The target is ribonuclease P protein subunit p20, part of the enzyme that trims the 5′ ends of precursor tRNAs.

Target sequence: MTEQRNPGMSSIPQTAPRRNDVYVNMKTDFRAQLARCQKLLEGGGHREICVHGLGLAINRAINIALQLQASSQGALQLAANTSTVELVDDLEPEDPDEAGEPMTRTRNNSAIHIKVFYPDPQ

Its site combines a helix (I58, N59, I62, N63, L66), strands (L78 to A80, T82 to T84, S110 to I112) and the loop residue L56. We start from a helical minibinder of 77 residues.

Starting sequence: RRRRRRFILFLLRYFPKAFKDLMSRASESTLNLFRELVDYFKRRADDDDDDDDEEEEEELAQAAINFFKLFAAILSQ

Predicted structure:
């Protein structure tokens, strides 16, 4: 029974990233990430995207969101929230006398989630 | 010593009105967002307290500007 986890009882269930979720990283060229966001909003049929930044990528995610709004001449709106990701590092003890005591280090890494969207027409 | 004060001084010196407006007019969710981002800056400064070069200082200043621009954009909606 352990090999079958819940097979997506909520709809048609993928845990795959959605096409309108953009995960920012520092490895990819900034302008390429910005252009991808623009294409999703202009030609992809999406009225909204969500831009996610973790750690060092938080400032880049903010920068992307601000540039998207500016290039839309203010038509796009922004909504943001944060989350904290707990990272657990397993430390290897140098002292063999303490090999039976697991040593771990917990560190928190922040993430931002910025929705960039066209508001409903009034 | 001065490294830690630079970030706080930068916020107070360049954004005092935006900070007051944020604290007096923002919703609870916006205030939580601000607190989390301030905590991020504090953690980053604590992790890099030996690195005080000009390139890192410029990145922190740009990040602070972008944070206040984000808050200003949200508050104006």

All structures and binding effects here come from computation, not measurement. Each variant is compared with the template, meaning the best design so far, and every swap is in the binder.

The first variant, E36→I + L70→Y, is predicted to bind much more weakly. In the template, E36 on helix 2 grazes the target's T82 and T84, while L70 on helix 3 rests against its I62. The variant has no reliable pose. Tyrosine may be too bulky here, though the lost acid could also matter.

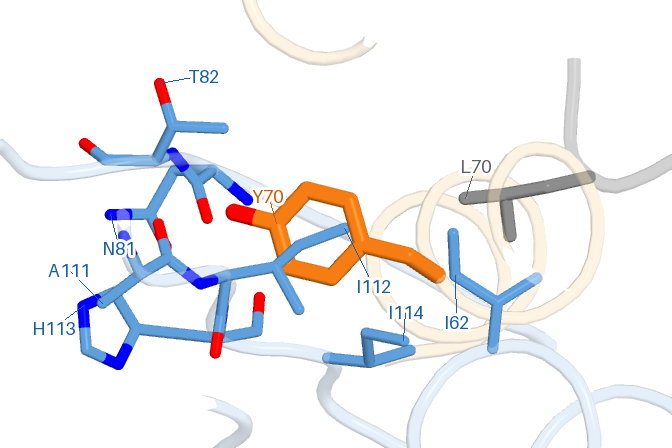
L70→Y laid onto the template's pose near target I62, T82 and I112, with the old side chain gray, the new one orange and target residues blue. Here and below, any dashes link polar atoms that lie close in one sampled model; the discussion ignores those that don't recur across predictions.

N66→R + K69→M + Q77→Y comes out far behind in the prediction. On helix 3, N66 hydrogen-bonds to target N59, and both N66 and K69 lean on target L66. The binder's terminal Q77 hydrogen-bonds to the backbone of target L78. All these polar side chains change at once, and no dependable pose remains to show which mattered.

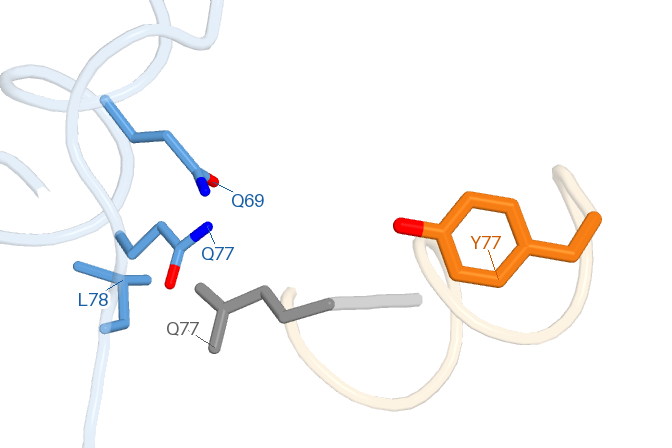
Q77→Y laid onto the template's pose near target Q69, Q77 and L78.

With L33→K + A63→V + Q77→I, we expect a weaker binder, and its placement is uncertain. L33 on helix 2 normally sits against target T82 and I112, so lysine would bring charge into a largely nonpolar spot. Valine also adds bulk beside target N59, and isoleucine removes the terminal amide.

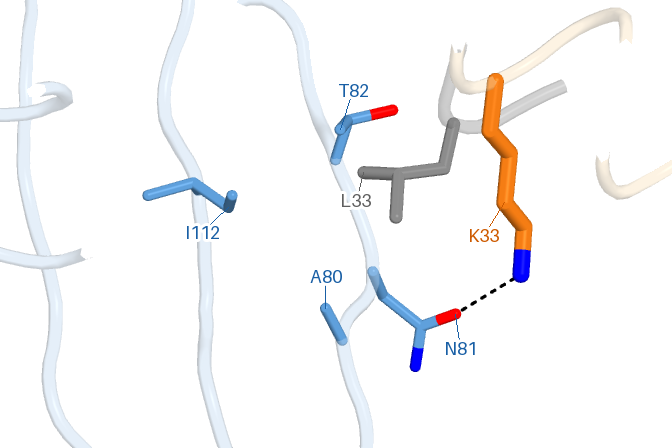
L33→K near target A80, T82 and I112.

S24→E + A63→D leaves predicted binding about the same. Position 24, on helix 1, has no lasting target contact either way. On helix 3, A63 only brushes target N59, whereas aspartate packs against it and forms a hydrogen bond. The cost of stripping water from a charge may offset that gain. The template is unchanged.

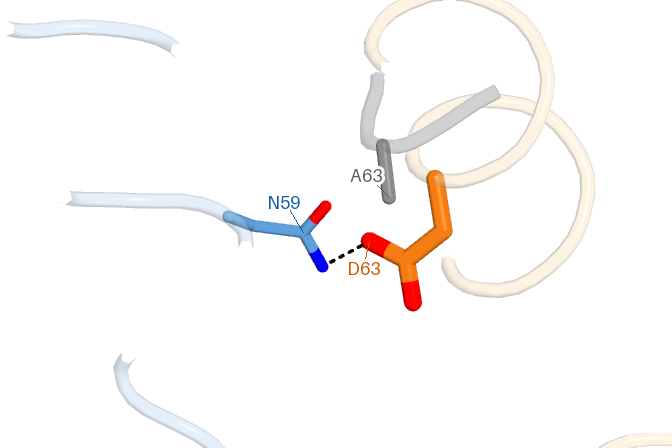
A63→D beside target N59.

The prediction puts Y40→E + R43→P + Q77→K behind the template. Y40 on helix 2 lies against target G55 and hydrogen-bonds to its backbone, while R43 skims target N108. Glutamate gives up the ring, proline tends to break helices, and lysine alters the terminal contact with target L78. Any of these might explain why no clear pose emerges.

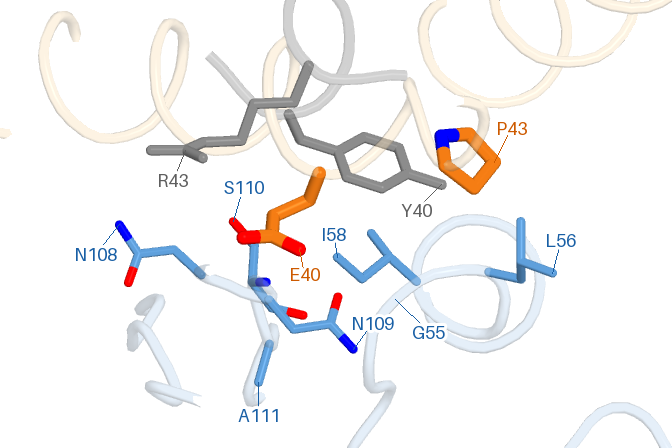
Y40→E + R43→P laid onto the template's pose near target G55, L56 and N108.

F67→M + I74→Q is predicted to bind more weakly. Both original residues lie on helix 3 and make only light contact, F67 with target I62 and I74 with target L78 and A80. The variant cannot be placed reliably, which suggests that even light hydrophobic cover matters, or that these residues support the binder's fold.

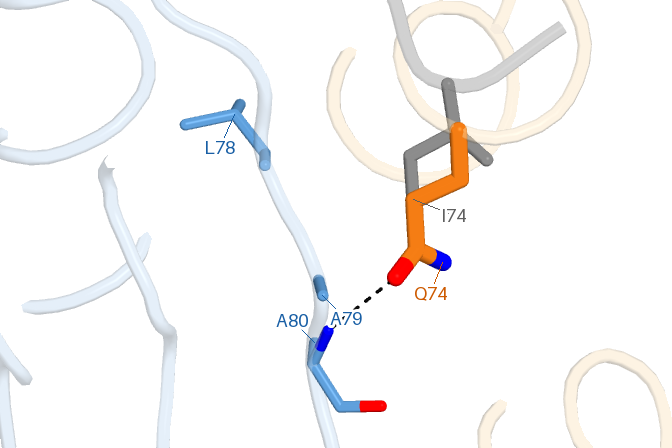
I74→Q near target L78, A79 and A80.

Next, L33→R + Q62→A + L70→R + Q77→F is expected to be a much weaker binder. Q62 on helix 3 has no regular target contact, but the leucines cover target I112 and I62. Arginines would be costly to bury there, a plausible reason for the lack of a settled pose, although the terminal glutamine is also gone.

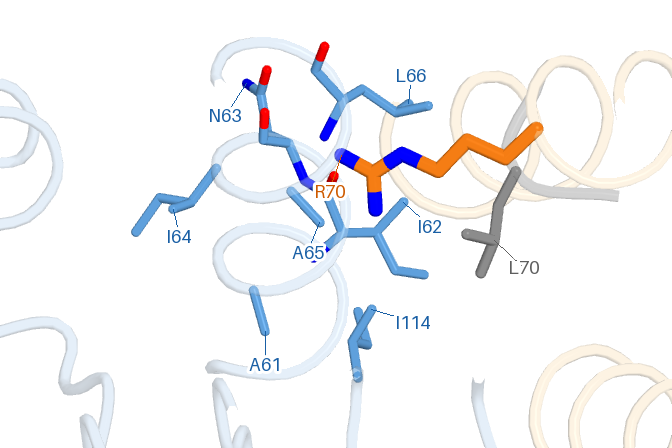
L70→R laid onto the template's pose near target I62, L66 and I114.

For K69→E + L70→I, predicted binding is much weaker, with no trustworthy pose. These helix 3 neighbors normally touch target L66 and I62, respectively. Glutamate reverses a charge and shortens the hydrocarbon stretch that lysine offers, while isoleucine moves a branch closer to the backbone. This variant alone cannot separate the effects.

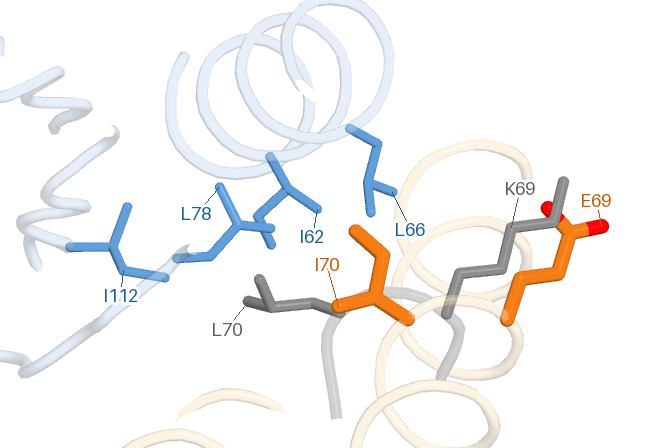
K69→E + L70→I laid onto the template's pose near target I62 and L66.

F41→M + L70→I is predicted to bind more tightly and becomes the template. Position 41 on helix 2 has no stable target contact before or after. I70 keeps leucine's contact with target I62 and also reaches L66 and I114, suggesting a better fit to this hydrophobic patch. That casts suspicion on K69→E in the previous variant, although M41 may be helping here through the fold.

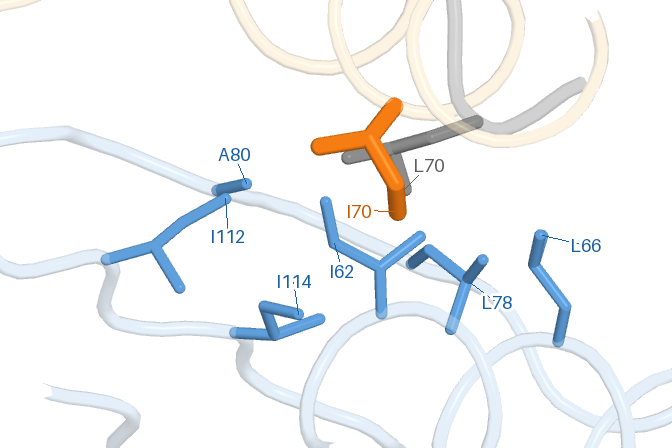
L70→I among target I62, L66, I112 and I114.

T30→V + K69→Y falls far behind in the prediction. T30 on helix 2 hydrogen-bonds to target T82 through both backbone and side chain. Valine has a similar shape but no hydroxyl, and tyrosine puts a broad ring where lysine met target L66. Either could account for the absence of a convincing pose.

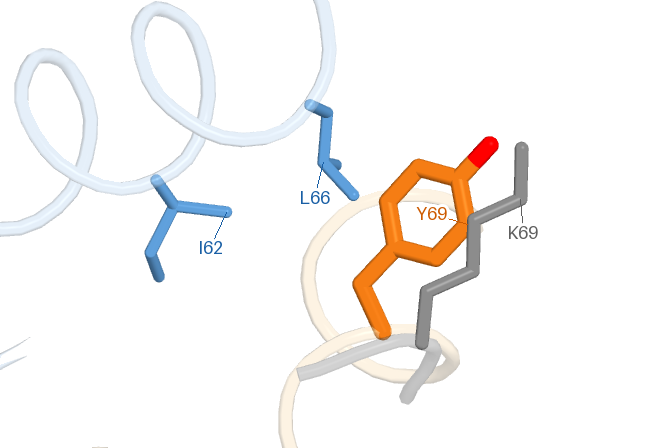
K69→Y laid onto the template's pose near target I62 and L66.

The variant S24→E + L37→T + A63→D + A73→L is expected to be a much stronger binder, and all its swaps carry forward. On helix 3, A73 hardly reaches target L78, whereas leucine packs against it. D63 hydrogen-bonds to target N63, and E24 makes no lasting contact. On helix 2, L37 pressed on target N59, but the smaller threonine only grazes I58 and N59. Since the swaps at 24 and 63 were neutral together earlier, better hydrophobic cover by L73 is an attractive explanation, but it is not isolated.

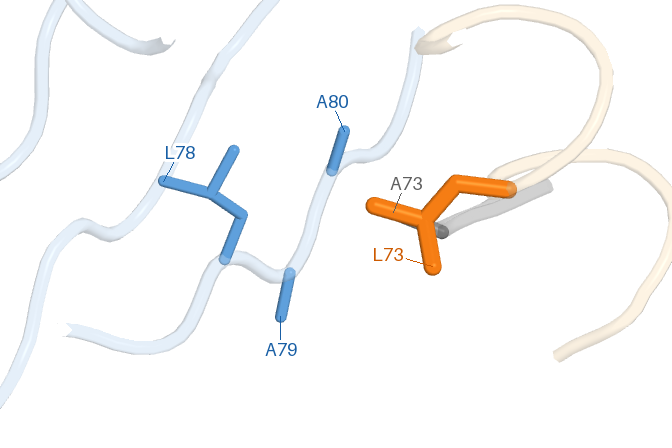
A73→L near target L78, A79 and A80.

P16→E + E36→D + D48→L comes out ahead in the prediction and is the new template. Position 16 on helix 1 and position 48 in a loop make no sustained target contact. E36 hydrogen-bonds to both the backbone and side chain of target S110, and the shorter D36 keeps only the side-chain bond. The contacts do not explain this gain.

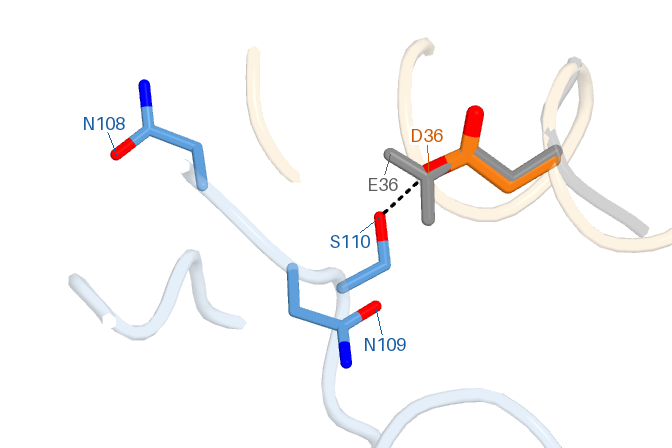
E36→D near target N108, N109 and S110.

L33→Y + T37→S is predicted to bind far more weakly. In this template, L33 nestles among target I58, T82, S110 and I112. Tyrosine keeps the backbone hydrogen bond to S110 but no longer packs against that residue. Serine loses threonine's light contacts, and the binder's F67 comes away from target I62. Perhaps the larger ring shifts how the helices sit.

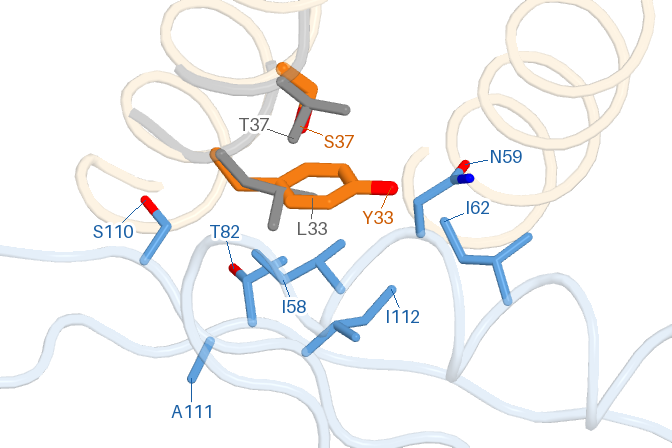
L33→Y + T37→S near target I58, N59, T82, S110 and I112.

A much weaker binder is expected from D63→E + I70→W. The longer glutamate loses the hydrogen bond to target N63 and only brushes N59. Tryptophan keeps target I62 but trades L66 for A80 and I112. Further along, the binder's L73 leaves target L78, and its Q77 loses a hydrogen bond to the backbone of target A80. The ring may be prying the end of helix 3 away.

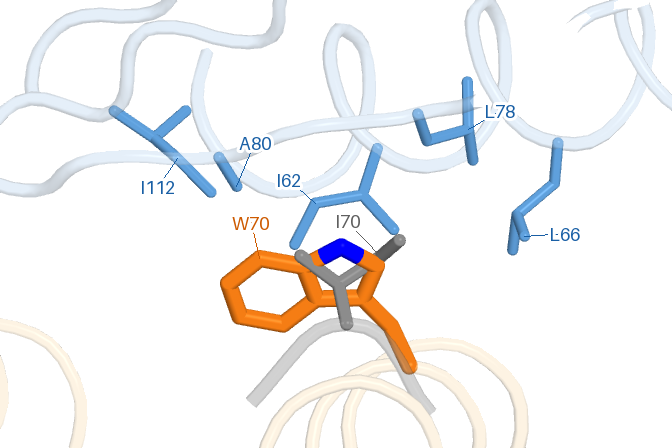
I70→W among target I62, L66, L78, A80 and I112.

In the prediction, S29→Q + L33→E + D63→N trails far behind and has no well-defined pose. S29 on helix 2 hydrogen-bonds to target T82 and fits against S83, where glutamine may be too long. Glutamate brings charge to leucine's nonpolar seat, and asparagine removes the charge facing target N63.

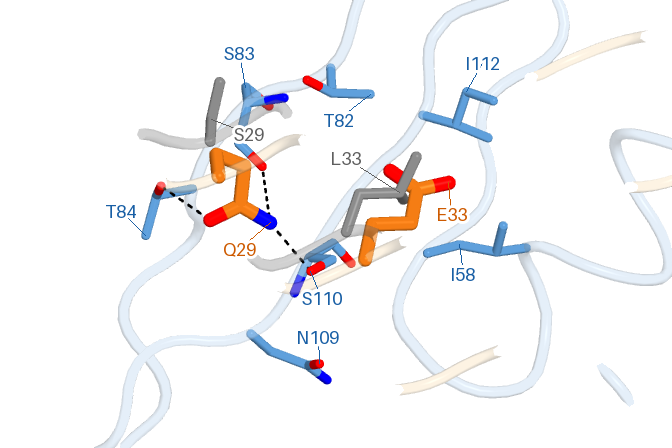
S29→Q + L33→E near target I58, T82, S83 and I112.

L33→I + D36→F + D63→Y + Q77→E is predicted to bind much more weakly. Aromatic rings replace the short acids that hydrogen-bond to target S110 and N63. Glutamate lacks the amide donor that glutamine can offer the backbone of target A80, and isoleucine reshapes the contact with target I112. Without a credible pose, the loss cannot be assigned to any one swap.

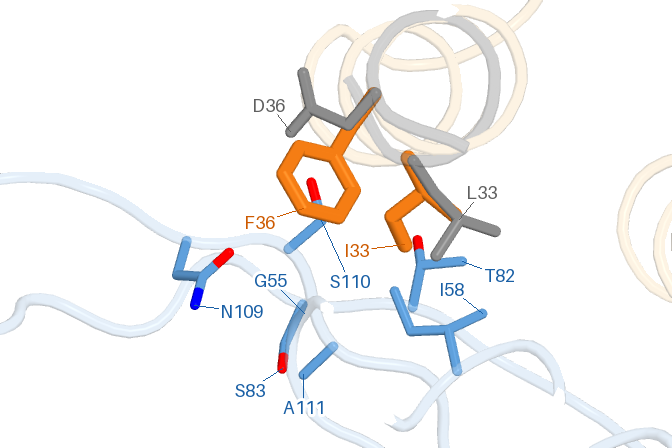
L33→I + D36→F laid onto the template's pose near target I58, T82 and S110.

The best design is therefore the current template, carrying P16→E + S24→E + E36→D + L37→T + F41→M + D48→L + A63→D + L70→I + A73→L. It is predicted to bind much more tightly than the start, with a confidently modelled interface.

Final sequence: RRRRRRFILFLLRYFEKAFKDLMERASESTLNLFRDTVDYMKRRADDLDDDDDEEEEEELAQDAINFFKIFALILSQ

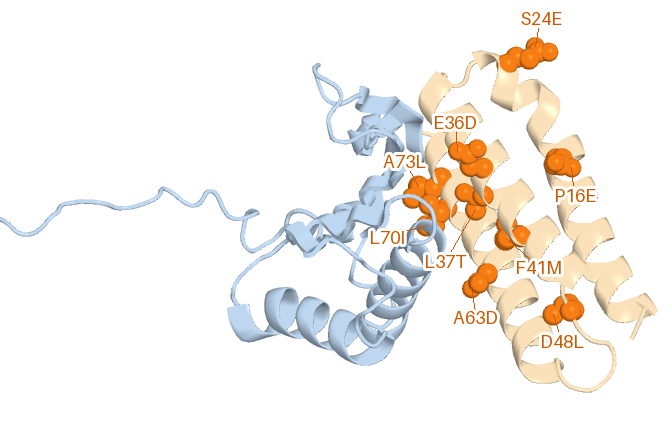
The final complex, with the target pale blue, the binder pale orange and side chains that differ from the start as orange spheres.

For this target, the predictions favor a hydrophobic center built from medium-sized aliphatic side chains: L33 against target I58, T82 and I112, I70 against target I62 and L66, and L73 against target L78. The binder's F67, I74 and Y40 extend that cover to target I62, A80 and L56, respectively.

Around this center, they favor compact polar groups. S29 and T30 hydrogen-bond to target T82, D36 and the backbone at 32 and 33 to target S110, D63 and N66 to target N63, and Q77 to the backbone of target A80.

The predictions argue against charges or large rings at binder positions 33 and 70, bulkier replacements for the aspartates at 36 and 63, and replacing K69 or Q77. Because every variant combines swaps, these are patterns across designs rather than established effects of single residues.